Designing a minibinder against a GIY-YIG nuclease family protein

The target is a GIY-YIG nuclease family protein from Agathobaculum, possibly a single domain of it. The binder is a helical miniprotein of 89 residues.

Target sequence: PQKASGSLTQLPRWAFVGFENLILSFDELKEVVENDTDYELWQAAMAAVNAVYLIVDTKTGNRYVGSTYGYDGLLGRWSVYVATGGHGNNKGMISHLKSANHSCHDLQFTVLQVLSKALPDNQIIDAETLWKKKLLTYEPFGMNQN

Starting binder sequence: MKSKKERRREFKQLIRVLLELYADGKRDGNPLTEDELVKFLFENFPDQADFLKSLLKFKDLDEFLAKYRDKMKIADELFDEAEEEEEEQ

The target's site centers on a helix running through Leu75, Arg77, Ser79, Val80 and Ala83. Nearby lie a loop bearing Tyr69, Tyr71 and Asp72, and an acidic stretch that includes Glu34 and Asp36. All structures and binding effects described here are computed, and none has been measured.

Each variant is built on the baseline, the best design so far, and compared with it. Edits always refer to the binder. The starting design serves as the first baseline, and it has no reliably predicted position on the target.

The variant R16Q+F40L+K71N is predicted to diminish binding. It removes positive charges from the binder's first and fifth helices and shrinks an aromatic side chain in the second. Neither it nor the baseline docks convincingly, so there are no contacts to explain the loss.

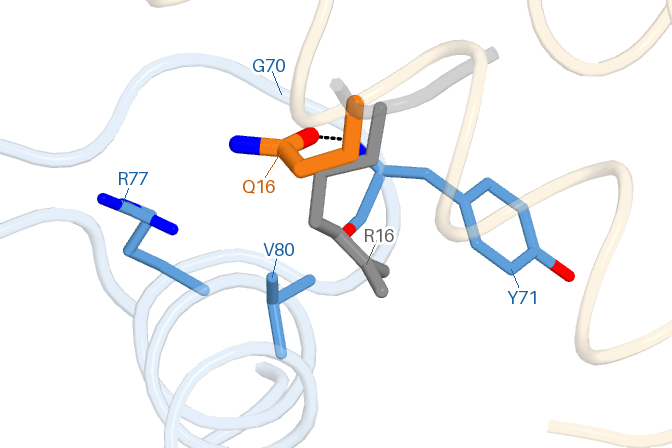
R16Q near the target's Tyr71, Arg77 and Val80, with the old binder laid onto the new pose; in close-ups the old side chain is gray, the new one orange and the target's residues blue. Here and below, any dashes link polar atoms that lie close in one sampled model; the description keeps to bonds found in a majority of the models.

With Q13R+E20F+N44G, predicted binding also diminishes. The first helix gains a positive charge and trades an acid for an aromatic ring, while the second receives glycine, which tends to loosen helices. The placement stays uncertain, and no single edit can be blamed.

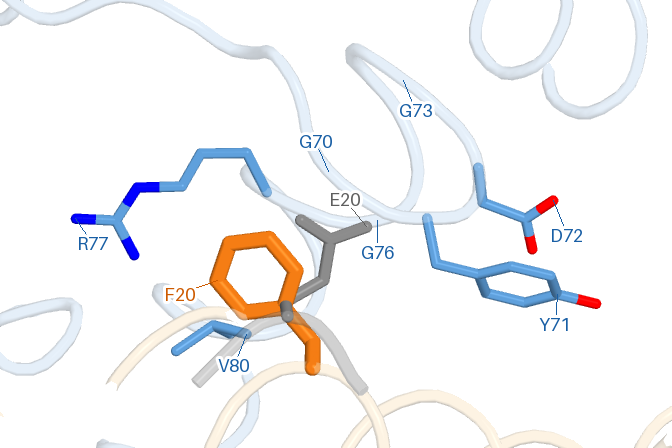
E20F with the target's Tyr71, Asp72, Arg77 and Val80.

Combining V17K+R27Q+F45M is predicted to diminish binding. The binder's first helix gains a charge at one position and loses one at another, and a loop phenylalanine becomes a flexible methionine. Again there is no trustworthy arrangement from which to read a cause.

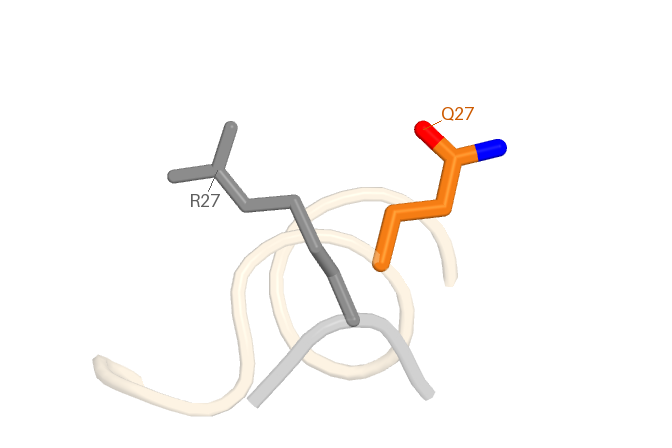
R27Q, with the old binder laid onto the new pose and no target residue near enough to draw.

R69I alone leaves predicted binding about the same. The new isoleucine, in a binder loop, rests against the target's Tyr71. A hydrocarbon side chain is a reasonable partner for an aromatic ring, but the contact brings no clear gain and the edit is not kept.

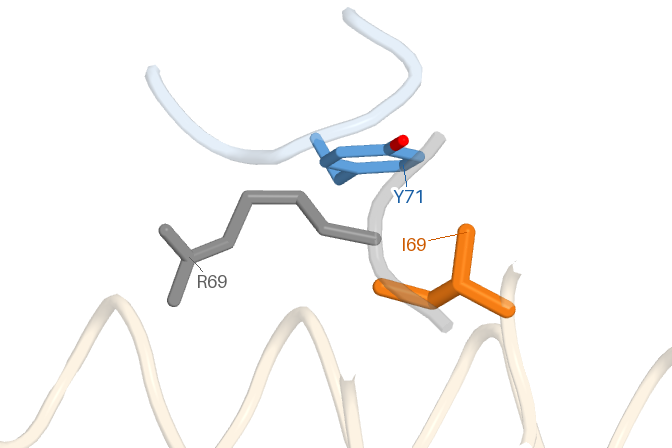
R69I beside the target's Tyr71, with the old binder laid onto the new pose.

N44D+D70W+K71R is predicted to diminish binding. It adds an acid to the binder's second helix, puts a bulky tryptophan in a loop and exchanges one basic residue for another. The model cannot place this variant reliably, leaving the reason open.

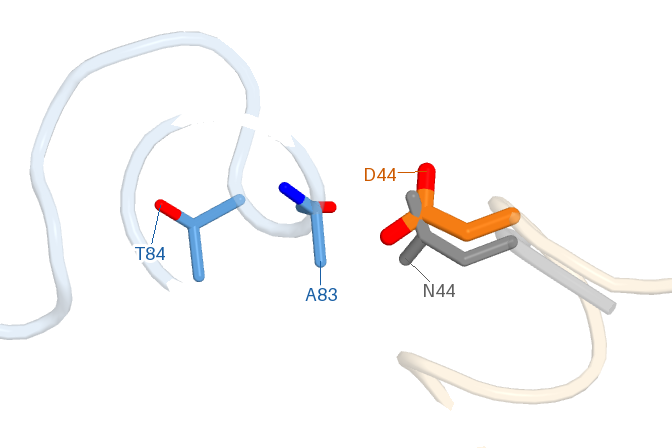
N44D near the target's Ala83 and Thr84, with the old binder laid onto the new pose.

The pair R16K+N44H diminishes predicted binding as well. Lysine keeps the charge at binder position 16 but offers fewer hydrogen bonds than arginine, and histidine brings a ring to position 44. With no settled pose, neither difference can be tied to the result.

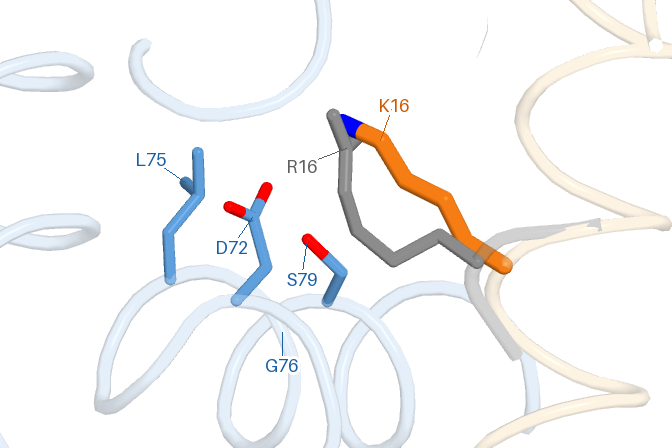
R16K with the target's Asp72, Leu75, Gly76 and Ser79.

D70A makes essentially no difference to predicted binding. Removing this acid from a binder loop leaves the docking as uncertain as before, suggesting that its charge is not the main obstacle.

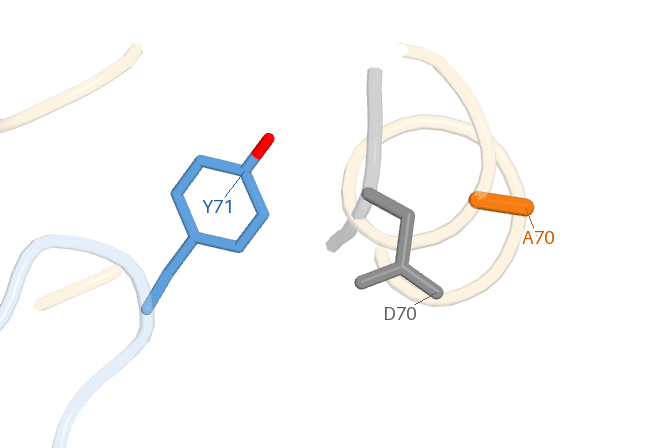
D70A near the target's Tyr71.

For E20K+N44D, the prediction is diminished binding. The charge at binder position 20 is reversed and an acid is added at 44, with no dependable contacts to interpret. Every variant that alters the binder's Asn44 has fared worse so far, though always with other edits alongside.

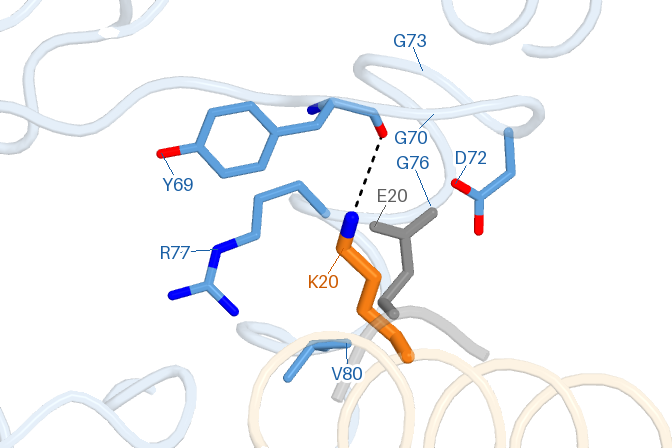
E20K with the target's Tyr69, Asp72, Arg77 and Val80.

Predicted binding holds roughly steady with R9H. The histidine, early in the binder's first helix, lies against the target's Glu34. It is shorter than arginine and mostly uncharged, and its contact yields no clear advantage, so the starting design remains the baseline.

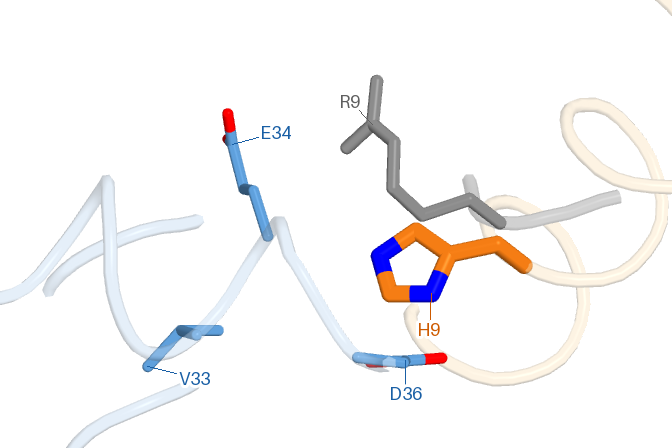
R9H with the target's Val33, Glu34 and Asp36.

E20Q+Y68H is predicted to boost binding, and the binder now takes a well-defined position. Its Gln20 nestles against the target's Gly76, Arg77 and Val80 and forms a hydrogen bond to the backbone of Arg77. Its His68, in a loop, makes no lasting contact.

Glutamine is nearly the same shape as glutamate, but it is neutral and can donate hydrogen bonds, which plausibly suits a close approach to the target's backbone. The contacts point toward position 20, although neither edit is tested alone. Both are carried into the new baseline.

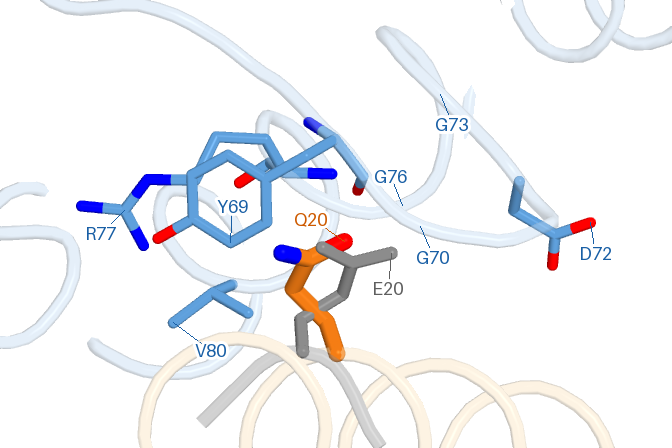
E20Q with the target's Tyr69, Gly76, Arg77 and Val80.

Q20W+A23Y+D24W is predicted to diminish binding sharply. In the baseline, the binder's Gln20 holds the target's helix, its Ala23 lies against the target's Tyr69, and its Asp24 both hydrogen-bonds to that tyrosine and forms a salt bridge with the target's Arg77. With large aromatic residues at these positions, the defined pose disappears. They probably crowd a close-fitting surface while giving up its polar pairings.

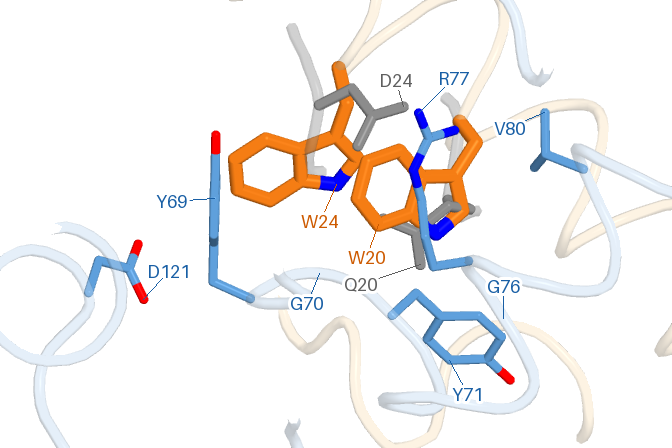
Q20W and D24W with the target's Tyr69, Tyr71, Arg77, Val80 and Asp121.

Under Q13S+V17K, predicted binding diminishes greatly. The binder's Gln13 had reached the backbone of the target's Val33 and Glu34 with hydrogen bonds, and its Val17 had sat against the target's Ser79 and Ala83. The variant no longer docks reliably. Serine may be too short to fill the first position, and lysine may bring a long, charged side chain into a spot suited to a compact nonpolar one.

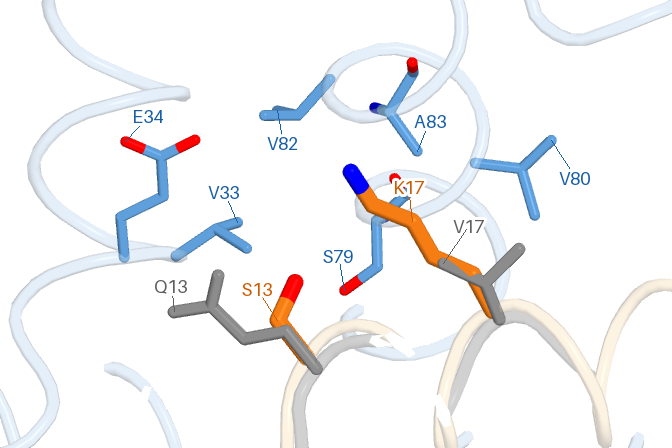
Q13S and V17K near the target's Val33, Glu34, Ser79 and Ala83, with the variant laid onto the earlier design's pose.

R9Q has no appreciable effect on predicted binding. The binder's Arg9 had hydrogen-bonded to the backbone of the target's Glu34, whereas Gln9 touches and hydrogen-bonds to the target's Asp36. The binder's Lys12 gains a salt bridge with Asp36 and its Lys5 meets the target's Thr37, while its Ala23 loses touch with the target's Tyr69. These exchanges appear to balance, and the baseline keeps arginine.

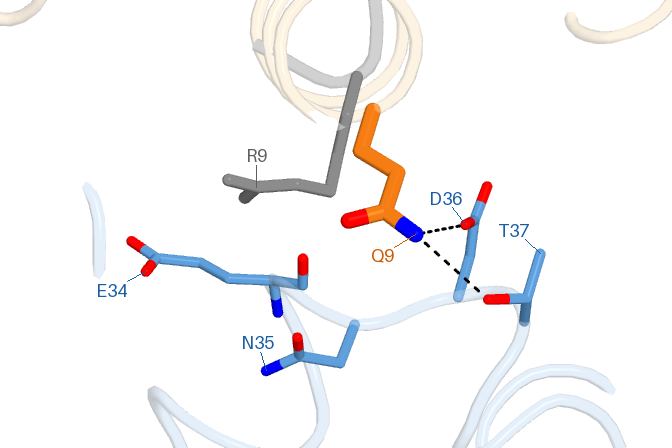
R9Q with the target's Glu34, Asn35, Asp36 and Thr37.

The single edit Q13L is predicted to boost binding. The binder gives up Gln13's hydrogen bonds to the backbone of the target's Val33 and Glu34, and Leu13 leans on the target's Ser79 instead. Nearby, the binder's Arg16 gains a hydrogen bond to Ser79, its Val17 shifts from the target's Ala83 to Val80, and its Arg9 loses the bond to the target's Glu34.

Hydrogen bonds are not automatically a benefit, because polar groups must shed water to form them. Leucine avoids that cost, favors helices and may seat the binder better. This isolated edit joins the baseline.

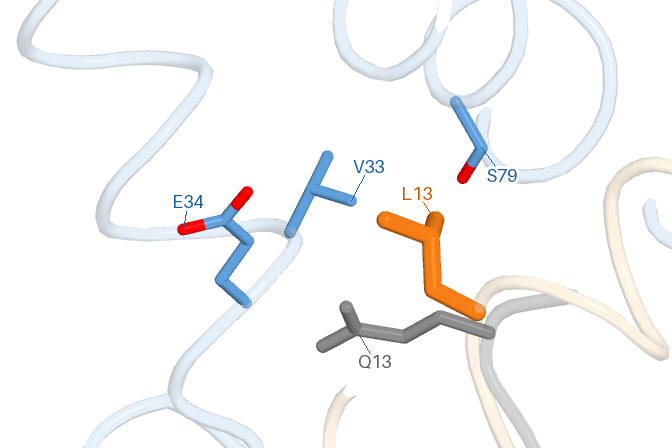
Q13L with the target's Val33, Glu34 and Ser79.

R16Y+D24G+M72L brings a large drop in predicted binding, and the pose becomes uncertain. The binder's Arg16 had formed a salt bridge with the target's Asp72 while lying along Leu75, Gly76 and Ser79. Its Asp24 had engaged the target's Tyr69 and Arg77, and its Met72 had no steady partner. Losing both salt bridges is a likely cause, and glycine may also weaken the first helix, but the contributions cannot be separated.

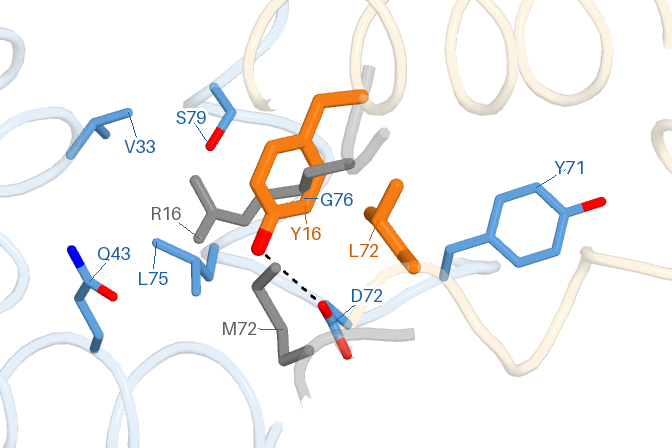
R16Y and M72L with the target's Tyr71, Asp72, Leu75, Gly76 and Ser79.

K12R+F42I+R69K is predicted to boost binding substantially. The binder's Arg12 keeps the salt bridge that lysine made with the target's Asp36, and its second-helix position 42 stays out of steady contact. Where the binder's Arg69 only grazed the target's Tyr71, Lys69 makes a hydrogen bond to it through the backbone.

Elsewhere, the binder's Leu13 gains contact with the target's Val33 and its Val17 regains Ala83, while hydrogen bonds from its Arg16 and Arg27 to the target's Ser79 and Ser67, respectively, are lost. Arginine's broad charged tip may grip aspartate better, and Ile42 may adjust the binder's own packing, but these modest contact changes do not fully explain so large a gain. All three edits are carried forward.

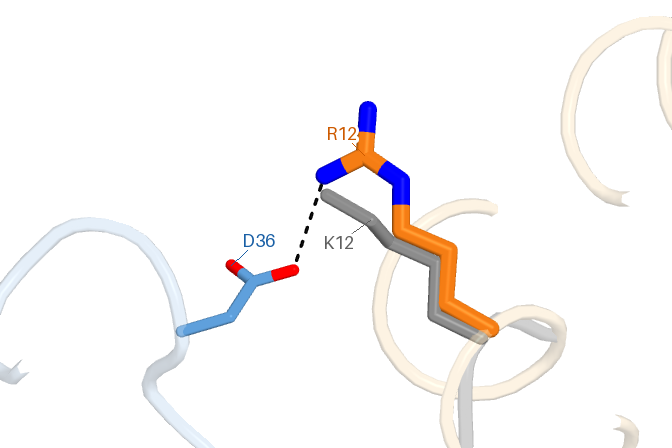
K12R beside the target's Asp36.

With K5E+R9Q, binding is predicted to diminish markedly. Binder position 5 has no steady contact before or after. The binder's Arg9, however, had by now lain against the target's Glu34 and Asp36, with a hydrogen bond to Asn35 and a salt bridge to Asp36; Gln9 only brushes this stretch. The binder's Leu13 loses the target's Val33, and new contacts from its Arg16 to the target's Ser79 and its Leu21 to the target's Asn89 do not compensate.

R9Q alone was neutral on an earlier baseline, so arginine is not always essential here. It may matter more once it forms a salt bridge, or Glu5 may be repelled by the acidic stretch, or both.

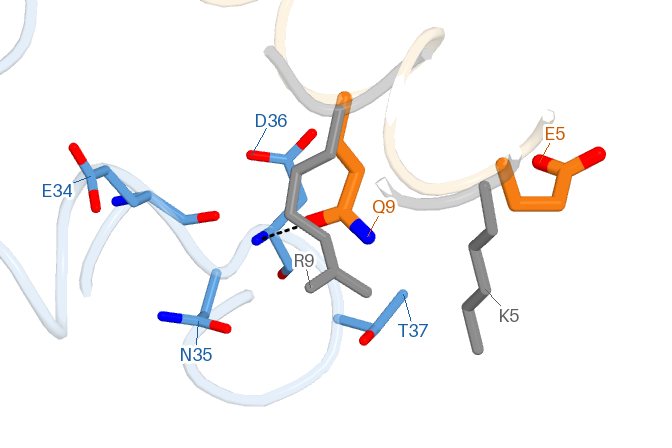
R9Q and K5E with the target's Glu34, Asn35, Asp36 and Thr37.

The best design overall carries K12R+Q13L+E20Q+F42I+Y68H+R69K. It is predicted to bind far better than the start, with a confidently modelled interface.

Final binder sequence: MKSKKERRREFRLLIRVLLQLYADGKRDGNPLTEDELVKFLIENFPDQADFLKSLLKFKDLDEFLAKHKDKMKIADELFDEAEEEEEEQ

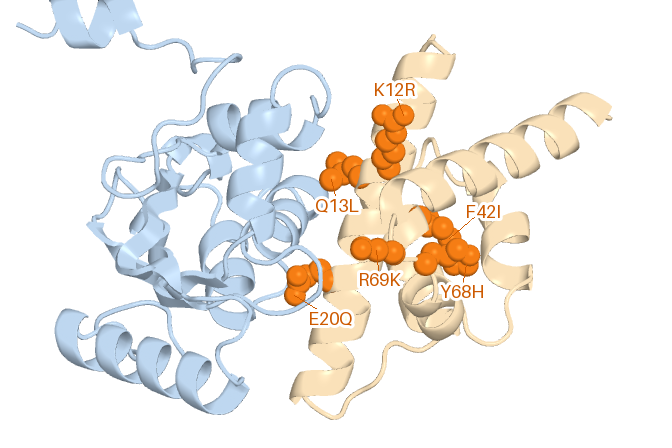
The whole final complex, with the target pale blue, the binder pale orange and side chains that differ from the start shown as orange spheres.

For this target, the predictions favor a binder whose first helix carries most of the interface, with charges matched along its length. Arg9 and Arg12 face the target's Asp36, Arg16 pairs with its Asp72, and Asp24 meets its Arg77 and Tyr69. Between them, the favored side chains are uncharged: Leu13 against the target's Val33, compact Val17 against its Ser79, Val80 and Ala83, Gln20 bonding to the backbone of its Tyr69 and Arg77, and small Ala23 against that tyrosine's surface.

Around this core, the binder's Phe40, Asn44 and Phe45 cover the target's Ala83 and Thr84. Its Leu19, Lys69 and Lys71 meet the target's Tyr71, and its Arg27 lies against the target's Tyr69 and Ile125.

The predictions argue against crowding binder positions 20, 23 and 24 with aromatics, putting a charge at 17, giving up the salt bridges at 16 and 24, or making the helix's beginning more negative beside the target's acidic stretch. These cautions come from combined edits, so they apply more firmly to the patterns than to any one residue.